# Substitutions in a helical minibinder against a Bacillota glutaredoxin

The binder covered the surface around the Cys-Pro-Tyr-Cys redox motif of a Bacillota glutaredoxin, extending across a tyrosine-rich loop to an acidic patch beside a short helix.

Target sequence: MKKITAFYLTGCPYCANAKKALKDLIAENPEYGKVEIDWIEETQHPDLVAGHQYYYDPSMFDGFHKLYEAQPGESFEETKANVRRVLDYALKY

Starting minibinder, 85 residues: MDDMTADELITLLQILLRDGARMLYTGEISDEEFLEIQELAMEIAEKIIEKLKEEGDEEWVEIAEESYEELKEDREKLLKRIESR

Co-folded model of the target and the binder:
Amino acid sequence: MKKITAFYLTGCPYCANAKKALKDLIAENPEYGKVEIDWIEETQHPDLVAGHQYYYDPSMFDGFHKLYEAQPGESFEETKANVRRVLDYALKY
Amino acid sequence: MDDMTADELITLLQILLRDGARMLYTGEISDEEFLEIQELAMEIAEKIIEKLKEEGDEEWVEIAEESYEELKEDREKLLKRIESR
């Protein structure tokens, strides 16, 4: 099972949207709650952002391998599908 | 800001906070200067909420309002830290 690193910003609606999607997914399938996600707030840890290739928040990584990056205009259902894919990835490997 | 979409404003807010935090970490700006950046970010967040209300997207309004309150709490923490020095 892979540990996921998720970069986010407090005050960012896209980040709040993704966190809401995660809660819904865990409620639907408790196996998703087994995935360890290390949420790193960028204003608190700018040093940990270094070396990661992304522009928009939130962005989810396995090490330096980007699995998901939020895009402007994403719906909640699109975000939920994208977060589900990250969780499926983490559970598979 | 008046001709920007909600999505463009969210992107601006992300850039402002990320670049501001980097400058604070490197010592390019002070805590007081970062507090000013957080104030600007709150103004942007208020505009985002306005745009989402005009669009009638109640779910996004709720999300944006929650995010705004989180940002306000972060700013209040920094303000207290500055005042206690």
């Amino acid at each position: 099972m892979k540990k996921i690193t998720a970069f986010y910003l407090t005050g960012c609606p896209y980040c709040a949207n993704a966190k809401k999607a995660l809660k819904d997914l865990i409620a639907e399938n408790p196996e998703y709650g087994k995935v360890e996600i290390d949420w790193i707030e960028e204003t608190q840890h700018p040093d940990l952002v270094a070396g990661h290739q992304y522009y928009y928040d939130p962005s989810m990584f396995d090490g330096f391998h980007k699995l998901y990056e939020a895009q402007p205009g994403e719906s909640f259902e699109e975000t939920k599908a994208n977060v589900r894919r990250v969780l499926d990835y983490a559970l598979k490997y | 800001m008046d001709d920007m979409t909600a999505d463009e404003l969210i992107t601006l807010l992300q850039i402002l906070l990320r670049d501001g935090a980097r400058m604070l970490y490197t010592g390019e700006i002070s805590d007081e200067e970062f507090l000013e950046i957080q104030e600007l970010a709150m103004e942007i967040a208020e505009k985002i909420i306005e745009k989402l209300k005009e669009e009638g997207d109640e779910e996004w309004v709720e999300i944006a309002e929650e995010s705004y309150e989180e940002l306000k709490e972060d700013r209040e923490k920094l303000l207290k830290r500055i005042e206690s020095r």

All structures and outcomes here were computed rather than measured, with each effect resting on a structure prediction model's score for the interface.

In the starting model, binder helix 1 ran from target Tyr14 and Pro72, past Tyr55 and Asp57, to Glu42 and Thr43. Helix 2 touched target Thr43, and helix 3 lay along the target stretch from Thr10 to Asn17. Every substitution was made in the binder, on the best design so far, called the parent.

## Trial 1: aspartate 7 to asparagine

Changing aspartate 7 to asparagine left predicted binding about the same. On helix 1, Asp7 had hydrogen-bonded to target Tyr14 and the Gly73 backbone while resting against Pro72. The neutral amide kept only the Tyr14 bond, suggesting that the other contacts were dispensable here. The parent was retained.

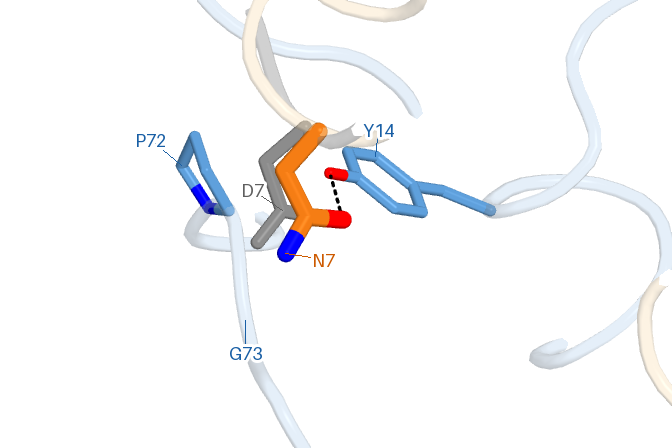
Aspartate 7 (gray) to asparagine (orange), with target Tyr14, Pro72 and Gly73 in blue. Dashes in these pictures mark polar contacts in a single prediction; only those that persist from model to model count as bonds in the text.

## Trial 2: isoleucine 63 to leucine, serine 67 to phenylalanine

With leucine at 63 and phenylalanine at 67, the modelled interaction got much weaker. In the parent's helix 3, Ile63 lay against target Pro13 and Ala16, and Ser67 against Gly11. The variant could not be placed reliably. A phenyl ring may have been too large so near the target backbone, but neither substitution was tested alone.

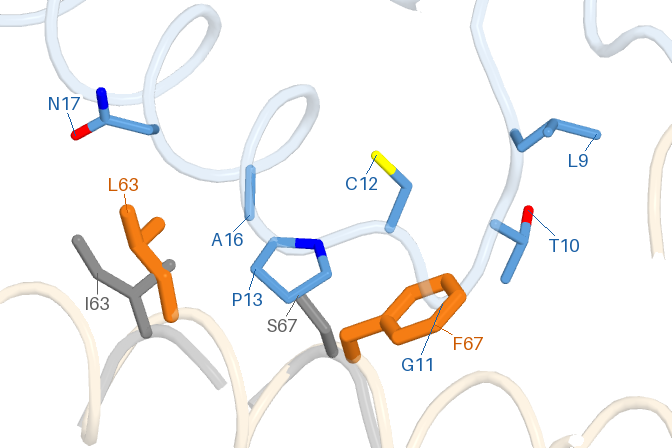
Isoleucine 63 to leucine and serine 67 to phenylalanine, overlaid on the parent's pose near target Gly11, Pro13 and Ala16.

## Trial 3: isoleucine 10 to valine, glutamine 14 to histidine

Valine at 10 with histidine at 14 was predicted to destabilize the complex. On helix 1, Ile10 had covered target Pro13 and Tyr14, while Gln14 contacted Leu9, Cys12 and Asp57 and hydrogen-bonded to the Asp57 backbone. The new binding geometry was uncertain. Valine offers less nonpolar surface, and a rigid imidazole may not have reproduced glutamine's hydrogen bond.

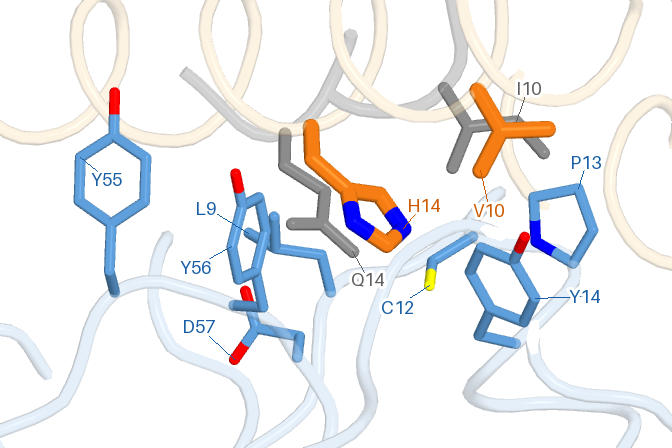
Isoleucine 10 to valine and glutamine 14 to histidine, with target Leu9, Cys12, Pro13, Tyr14 and Asp57.

## Trial 4: leucine 13 to tryptophan

Taking leucine 13 to tryptophan made little difference to the score. This helix 1 leucine only grazed target Gly11 and Cys12, whereas the indole lay along Leu9, Thr10, Gly11 and Cys12. The added contact brought no evident benefit, and the substitution was not kept.

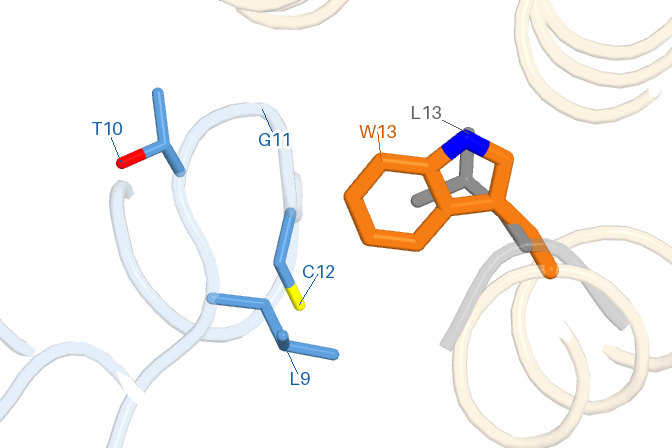
Leucine 13 to tryptophan, beside target Leu9 through Cys12.

## Trial 5: glutamine 14 to arginine, serine 67 to leucine

Predicted binding was much weaker with arginine at 14 and leucine at 67. No dependable arrangement of the chains emerged. Arginine may have been too long for the space Gln14 occupied between target Leu9, Cys12 and Asp57, or leucine may have crowded target Gly11 where serine had fitted.

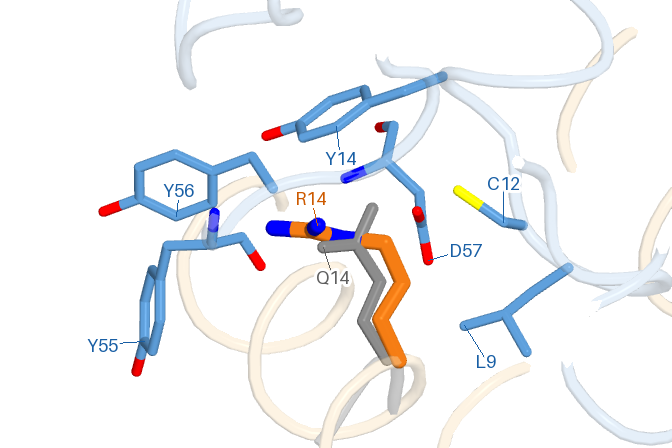
Glutamine 14 to arginine, overlaid on the parent's pose near target Leu9, Cys12 and Asp57.

## Trial 6: leucine 13 to arginine, arginine 18 to glutamate

The variant with arginine at 13 and glutamate at 18 was far inferior by the score. On helix 1, Leu13 had made little contact, but Arg18 had formed salt bridges with target Glu42 and Asp57 and a hydrogen bond to the Tyr55 backbone. Glutamate would probably be repelled by those carboxylates, though there was no trustworthy pose to confirm it, and Arg13 may have contributed.

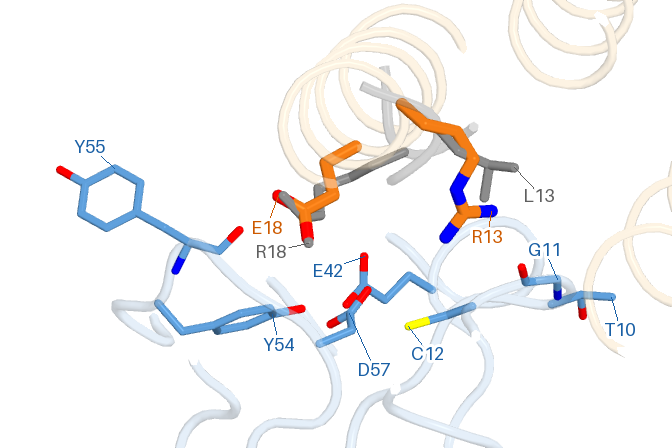
Leucine 13 to arginine and arginine 18 to glutamate, with target Gly11, Glu42, Tyr55 and Asp57.

## Trial 7: isoleucine 10 to phenylalanine, threonine 11 to phenylalanine

Phenylalanines at both 10 and 11 weakened the modelled interaction. Binder Ile10 had sat against target Pro13 and Tyr14, and its neighbour Thr11 against Tyr56. Two rings might have held helix 1 away from this surface, but the variant's placement was too uncertain to tell.

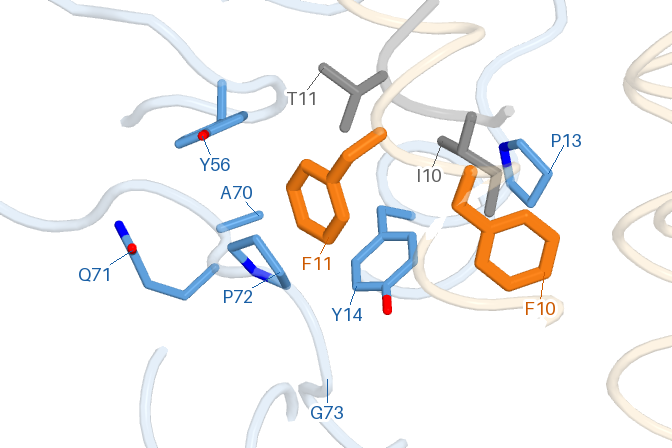
Isoleucine 10 and threonine 11 to phenylalanine, with target Pro13, Tyr14, Tyr56 and Pro72.

## Trial 8: isoleucine 15 to valine

Shortening isoleucine 15 to valine had no appreciable effect on predicted binding. From helix 1, isoleucine leaned on target Tyr55, which valine hardly reached. That contact apparently contributed little, and the parent stayed.

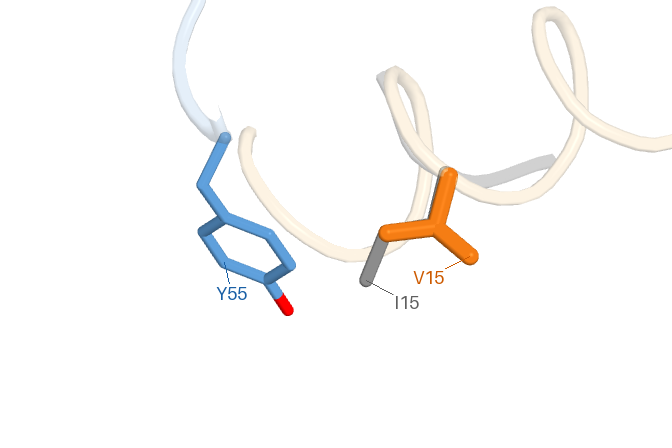
Isoleucine 15 to valine, beside target Tyr55.

## Trial 9: isoleucine 10 to tyrosine, aspartate 74 to asparagine

Tyrosine at 10 with asparagine at 74 was predicted to destabilize the complex greatly. On helix 3, Asp74 had touched target Thr10 and sat near the like charge of Glu41, so neutralizing it could have eased a repulsion. Tyrosine crowding target Pro13 and Tyr14 seemed the likelier problem, although no reliable pose or single substitution established this.

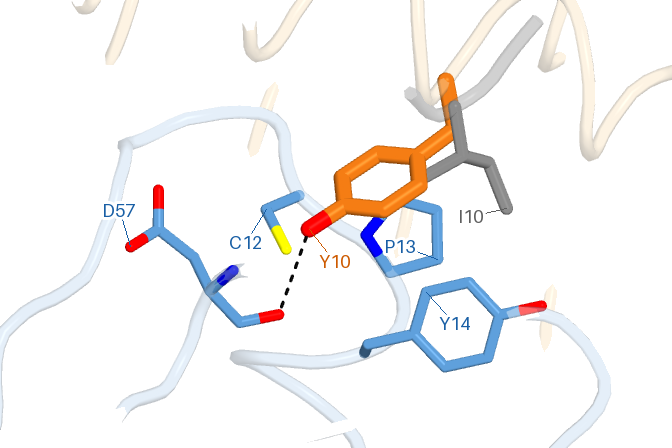
Isoleucine 10 to tyrosine, with target Cys12, Pro13, Tyr14 and Asp57.

## Trial 10: tryptophan 60 to histidine, serine 67 to tyrosine

The modelled interaction became far weaker with histidine at 60 and tyrosine at 67. On helix 3, Trp60 had spread over target Pro13, Tyr14 and Asn17. The variant's contacts could not be read with confidence, but histidine would cover less of that patch, and tyrosine would add considerable bulk opposite target Gly11.

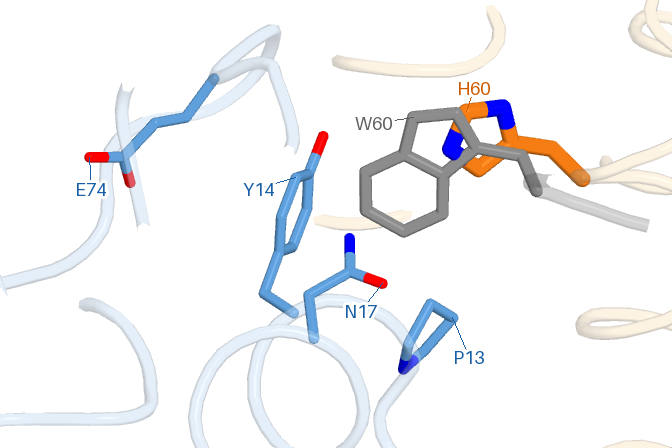
Tryptophan 60 to histidine, with target Pro13, Tyr14 and Asn17.

## Trial 11: isoleucine 63 to threonine

By the score, isoleucine 63 to threonine was level with the parent. Threonine, also branched at its beta carbon, preserved the packing against target Pro13 and Ala16 and added a hydrogen bond to Lys20. Binder Glu66 gained a salt bridge to the same lysine. These polar gains may only have offset lost hydrophobic burial, and the substitution was dropped.

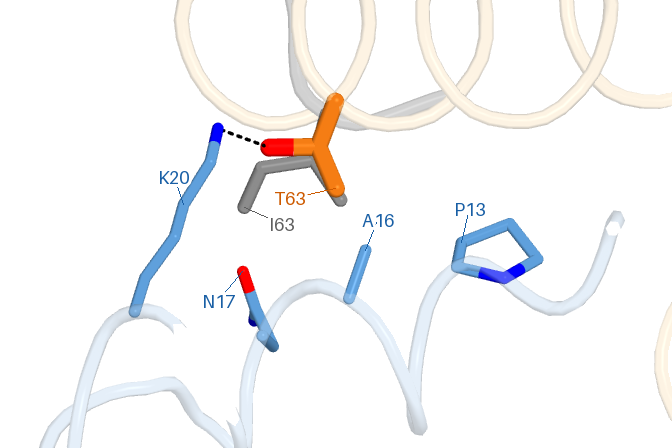
Isoleucine 63 to threonine, with target Pro13, Ala16 and Lys20.

## Trial 12: leucine 13 to methionine

Predicted binding was essentially unchanged by leucine 13 to methionine. Like leucine, methionine merely brushed target Gly11 and Cys12, adding only a faint touch on Pro13. The starting design remained the parent.

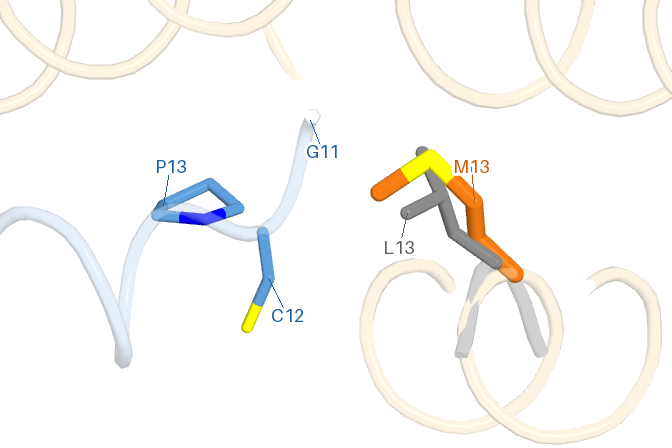
Leucine 13 to methionine, with target Gly11, Cys12 and Pro13.

## Trial 13: tryptophan 60 to leucine, serine 67 to valine

Leucine at 60 with valine at 67 proved far inferior by the score. The model found no convincing docking. Leucine probably could not replace the broad indole over target Pro13, Tyr14 and Asn17, and even valine may have been too wide beside target Gly11. Every enlargement of Ser67 had fared badly, but always alongside another substitution.

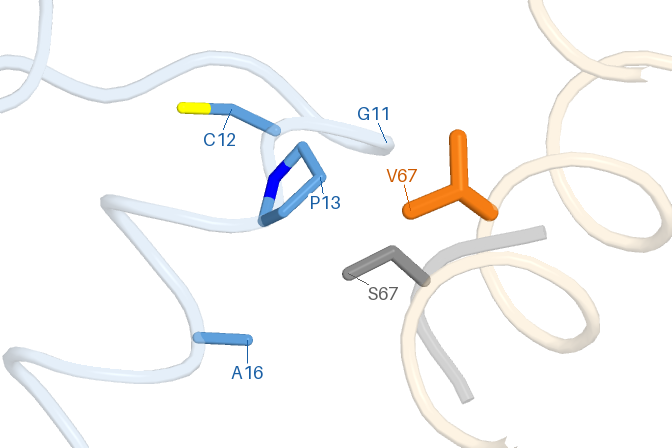
Serine 67 to valine, with target Gly11, Cys12, Pro13 and Ala16.

## Trial 14: alanine 21 to glycine

Changing alanine 21 to glycine made the modelled interaction much stronger, and this variant became the parent. On helix 1, the alanine methyl had pressed against target Thr43, which glycine scarcely touched.

Binder Arg22 gained a salt bridge with target Glu42, binder Tyr25 exchanged target Asp47 for Gln44, and binder Ile63 reached target Lys20. The close approach of binder Asp74 to target Glu41 also disappeared. Glycine usually costs helix stability, but removing the methyl may have let the binder settle into a more complementary position.

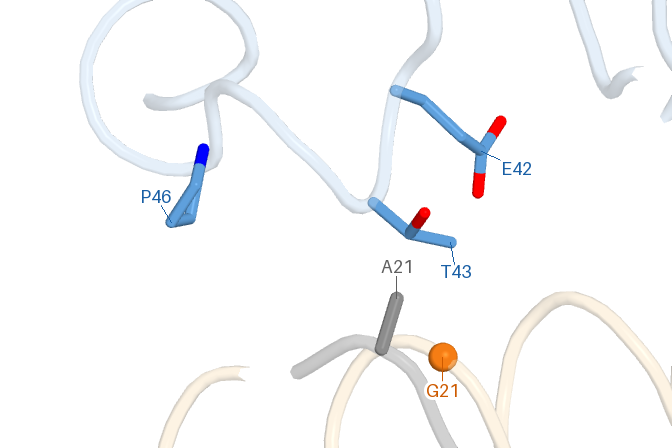
Alanine 21 to glycine, with target Glu42, Thr43 and Pro46.

## Trial 15: leucine 13 to tryptophan

On the Gly21 parent, leucine 13 to tryptophan weakened predicted binding. Where leucine had skimmed target Gly11 and Pro13, the indole again covered Leu9 through Cys12. However, binder Arg22, Tyr25 and Ile63 lost their new contacts with target Glu42, Gln44 and Lys20, while binder Tyr25 and Phe34 returned to target Asp47 and Thr43. The ring apparently favored the earlier seating, which would explain why it had been harmless in trial 4.

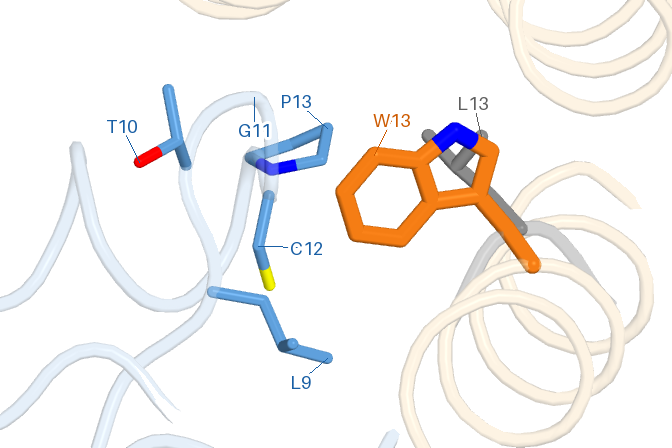
Leucine 13 to tryptophan, beside target Leu9 through Pro13.

## Trial 16: aspartate 7 to asparagine, tryptophan 60 to phenylalanine

Together, asparagine at 7 and phenylalanine at 60 were predicted to destabilize the complex. Asn7 kept target Tyr14 and Pro72 but lost the Gly73 backbone bond, and Phe60 met the same target residues as tryptophan had.

Elsewhere, binder Arg22, Tyr25 and Ile63 let go of target Glu42, Gln44 and Asn17, respectively, while binder Leu17, Tyr25 and Phe34 picked up target Leu9, Asp47 and Thr43. This again resembled the earlier seating. Asn7 had been neutral only on a different parent, so neither substitution could be singled out.

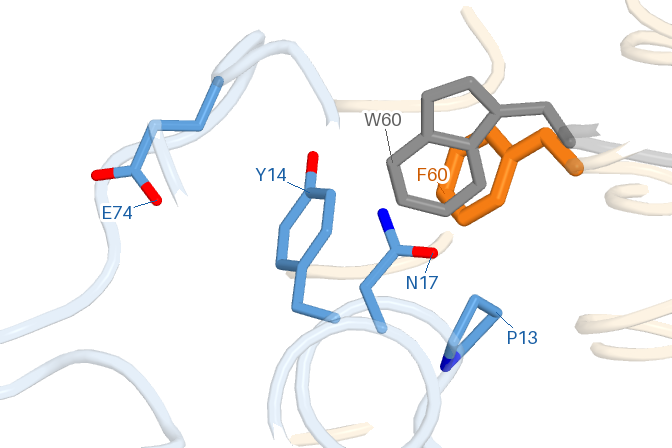
Tryptophan 60 to phenylalanine, with target Pro13, Tyr14 and Asn17.

## Trial 17: glycine 21 to glutamine

With glycine 21 changed to glutamine, predicted binding was far weaker. Glutamine restored packing against target Thr43, but binder Arg22 lost its bridge to target Glu42, and binder Tyr25 lost Gln44. Both alanine and glutamine thus trailed glycine, suggesting that a side chain here acted as a wedge.

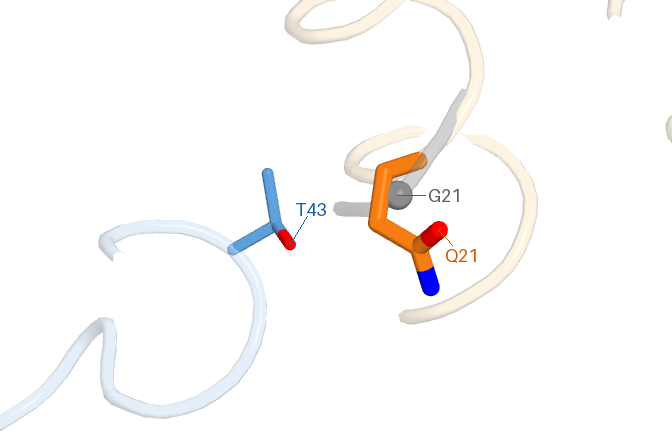
Glycine 21 to glutamine, beside target Thr43.

## Trial 18: phenylalanine 34 to tryptophan, glutamate 59 to lysine

Tryptophan at 34 with lysine at 59 was superior by the score, and both were carried forward. On helix 2, neither the old ring nor the new one made a consistent target contact. On helix 3, Glu59 had been just within reach of target Lys20, whereas Lys59 lay against target Phe76. Lysine's long aliphatic stem can suit an aromatic surface, but an indirect contribution from Trp34 could not be excluded.

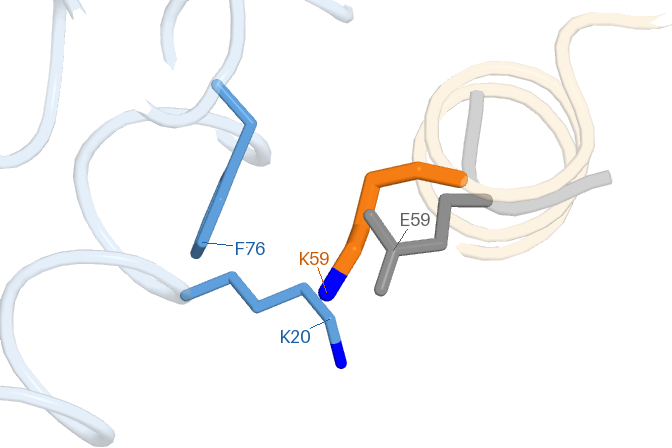
Glutamate 59 to lysine, with target Lys20 and Phe76.

## Trial 19: arginine 18 to lysine, tyrosine 25 to glutamate

The modelled interaction got much weaker with lysine at 18 and glutamate at 25. Lysine preserved the salt bridges to target Glu42 and Asp57 and the Tyr55 backbone bond. Further along helix 1, Glu25 kept target Pro46 but lost Gln44, and binder Arg22 lost its bridge to Glu42. Trading a ring for a carboxylate near an acidic patch was a plausible cause, though the two substitutions were not separated.

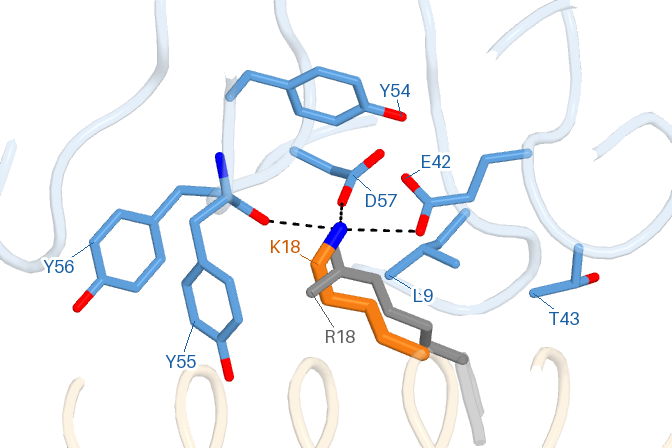
Arginine 18 to lysine, with target Leu9, Glu42, Tyr55 and Asp57.

## The final design and what this target wants

The best design came from trial 18 and carried alanine 21 to glycine, phenylalanine 34 to tryptophan and glutamate 59 to lysine. Its predicted binding was much stronger than the starting design's, and its interface was modelled with confidence.

Final sequence: MDDMTADELITLLQILLRDGGRMLYTGEISDEEWLEIQELAMEIAEKIIEKLKEEGDEKWVEIAEESYEELKEDREKLLKRIESR

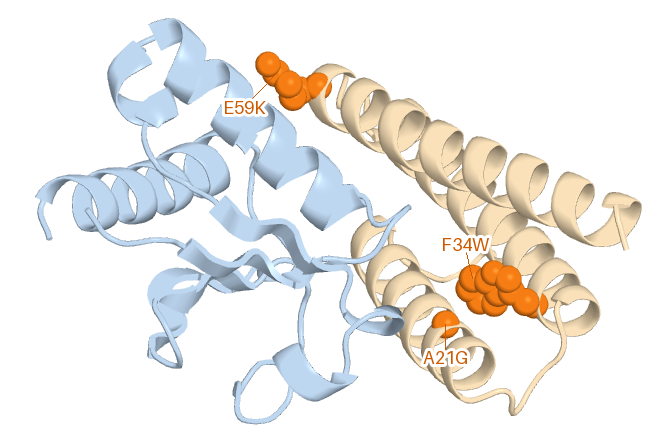
The final complex, with the target pale blue, the binder pale orange and the side chains changed from the start as orange spheres.

On helix 1, the predictions favored polar groups matched to the target backbone, with Asp7 at target Gly73 and Gln14 at target Asp57, and a medium-sized aliphatic Ile10 over target Pro13 and Tyr14. Positive charge suited the acidic patch, where binder Arg18 bridged Glu42 and Asp57 and binder Arg22 also paired with Glu42. That last bridge appeared with Gly21, opposite target Thr43, and vanished in every later variant that scored worse. The ring of binder Tyr25 covered target Gln44 and Pro46.

On helix 3, they favored a broad aromatic Trp60 over target Pro13, Tyr14 and Asn17, a compact branched residue at 63 beside target Ala16, and a small Ser67 against target Gly11. Binder Lys59, introduced with Trp34, extended the interface to target Phe76, while binder Glu62 paired with target Lys20, and binder Glu70 and Leu71 met Gly11.

The predictions argued against a side chain at binder position 21 and, on evidence from paired substitutions only, against bulk at 10 or 67, a smaller residue at 60, replacing Gln14, and negative charge at 18 or 25. Extra contact at position 13 was not rewarded, and the largest predicted gain came from removing one methyl group.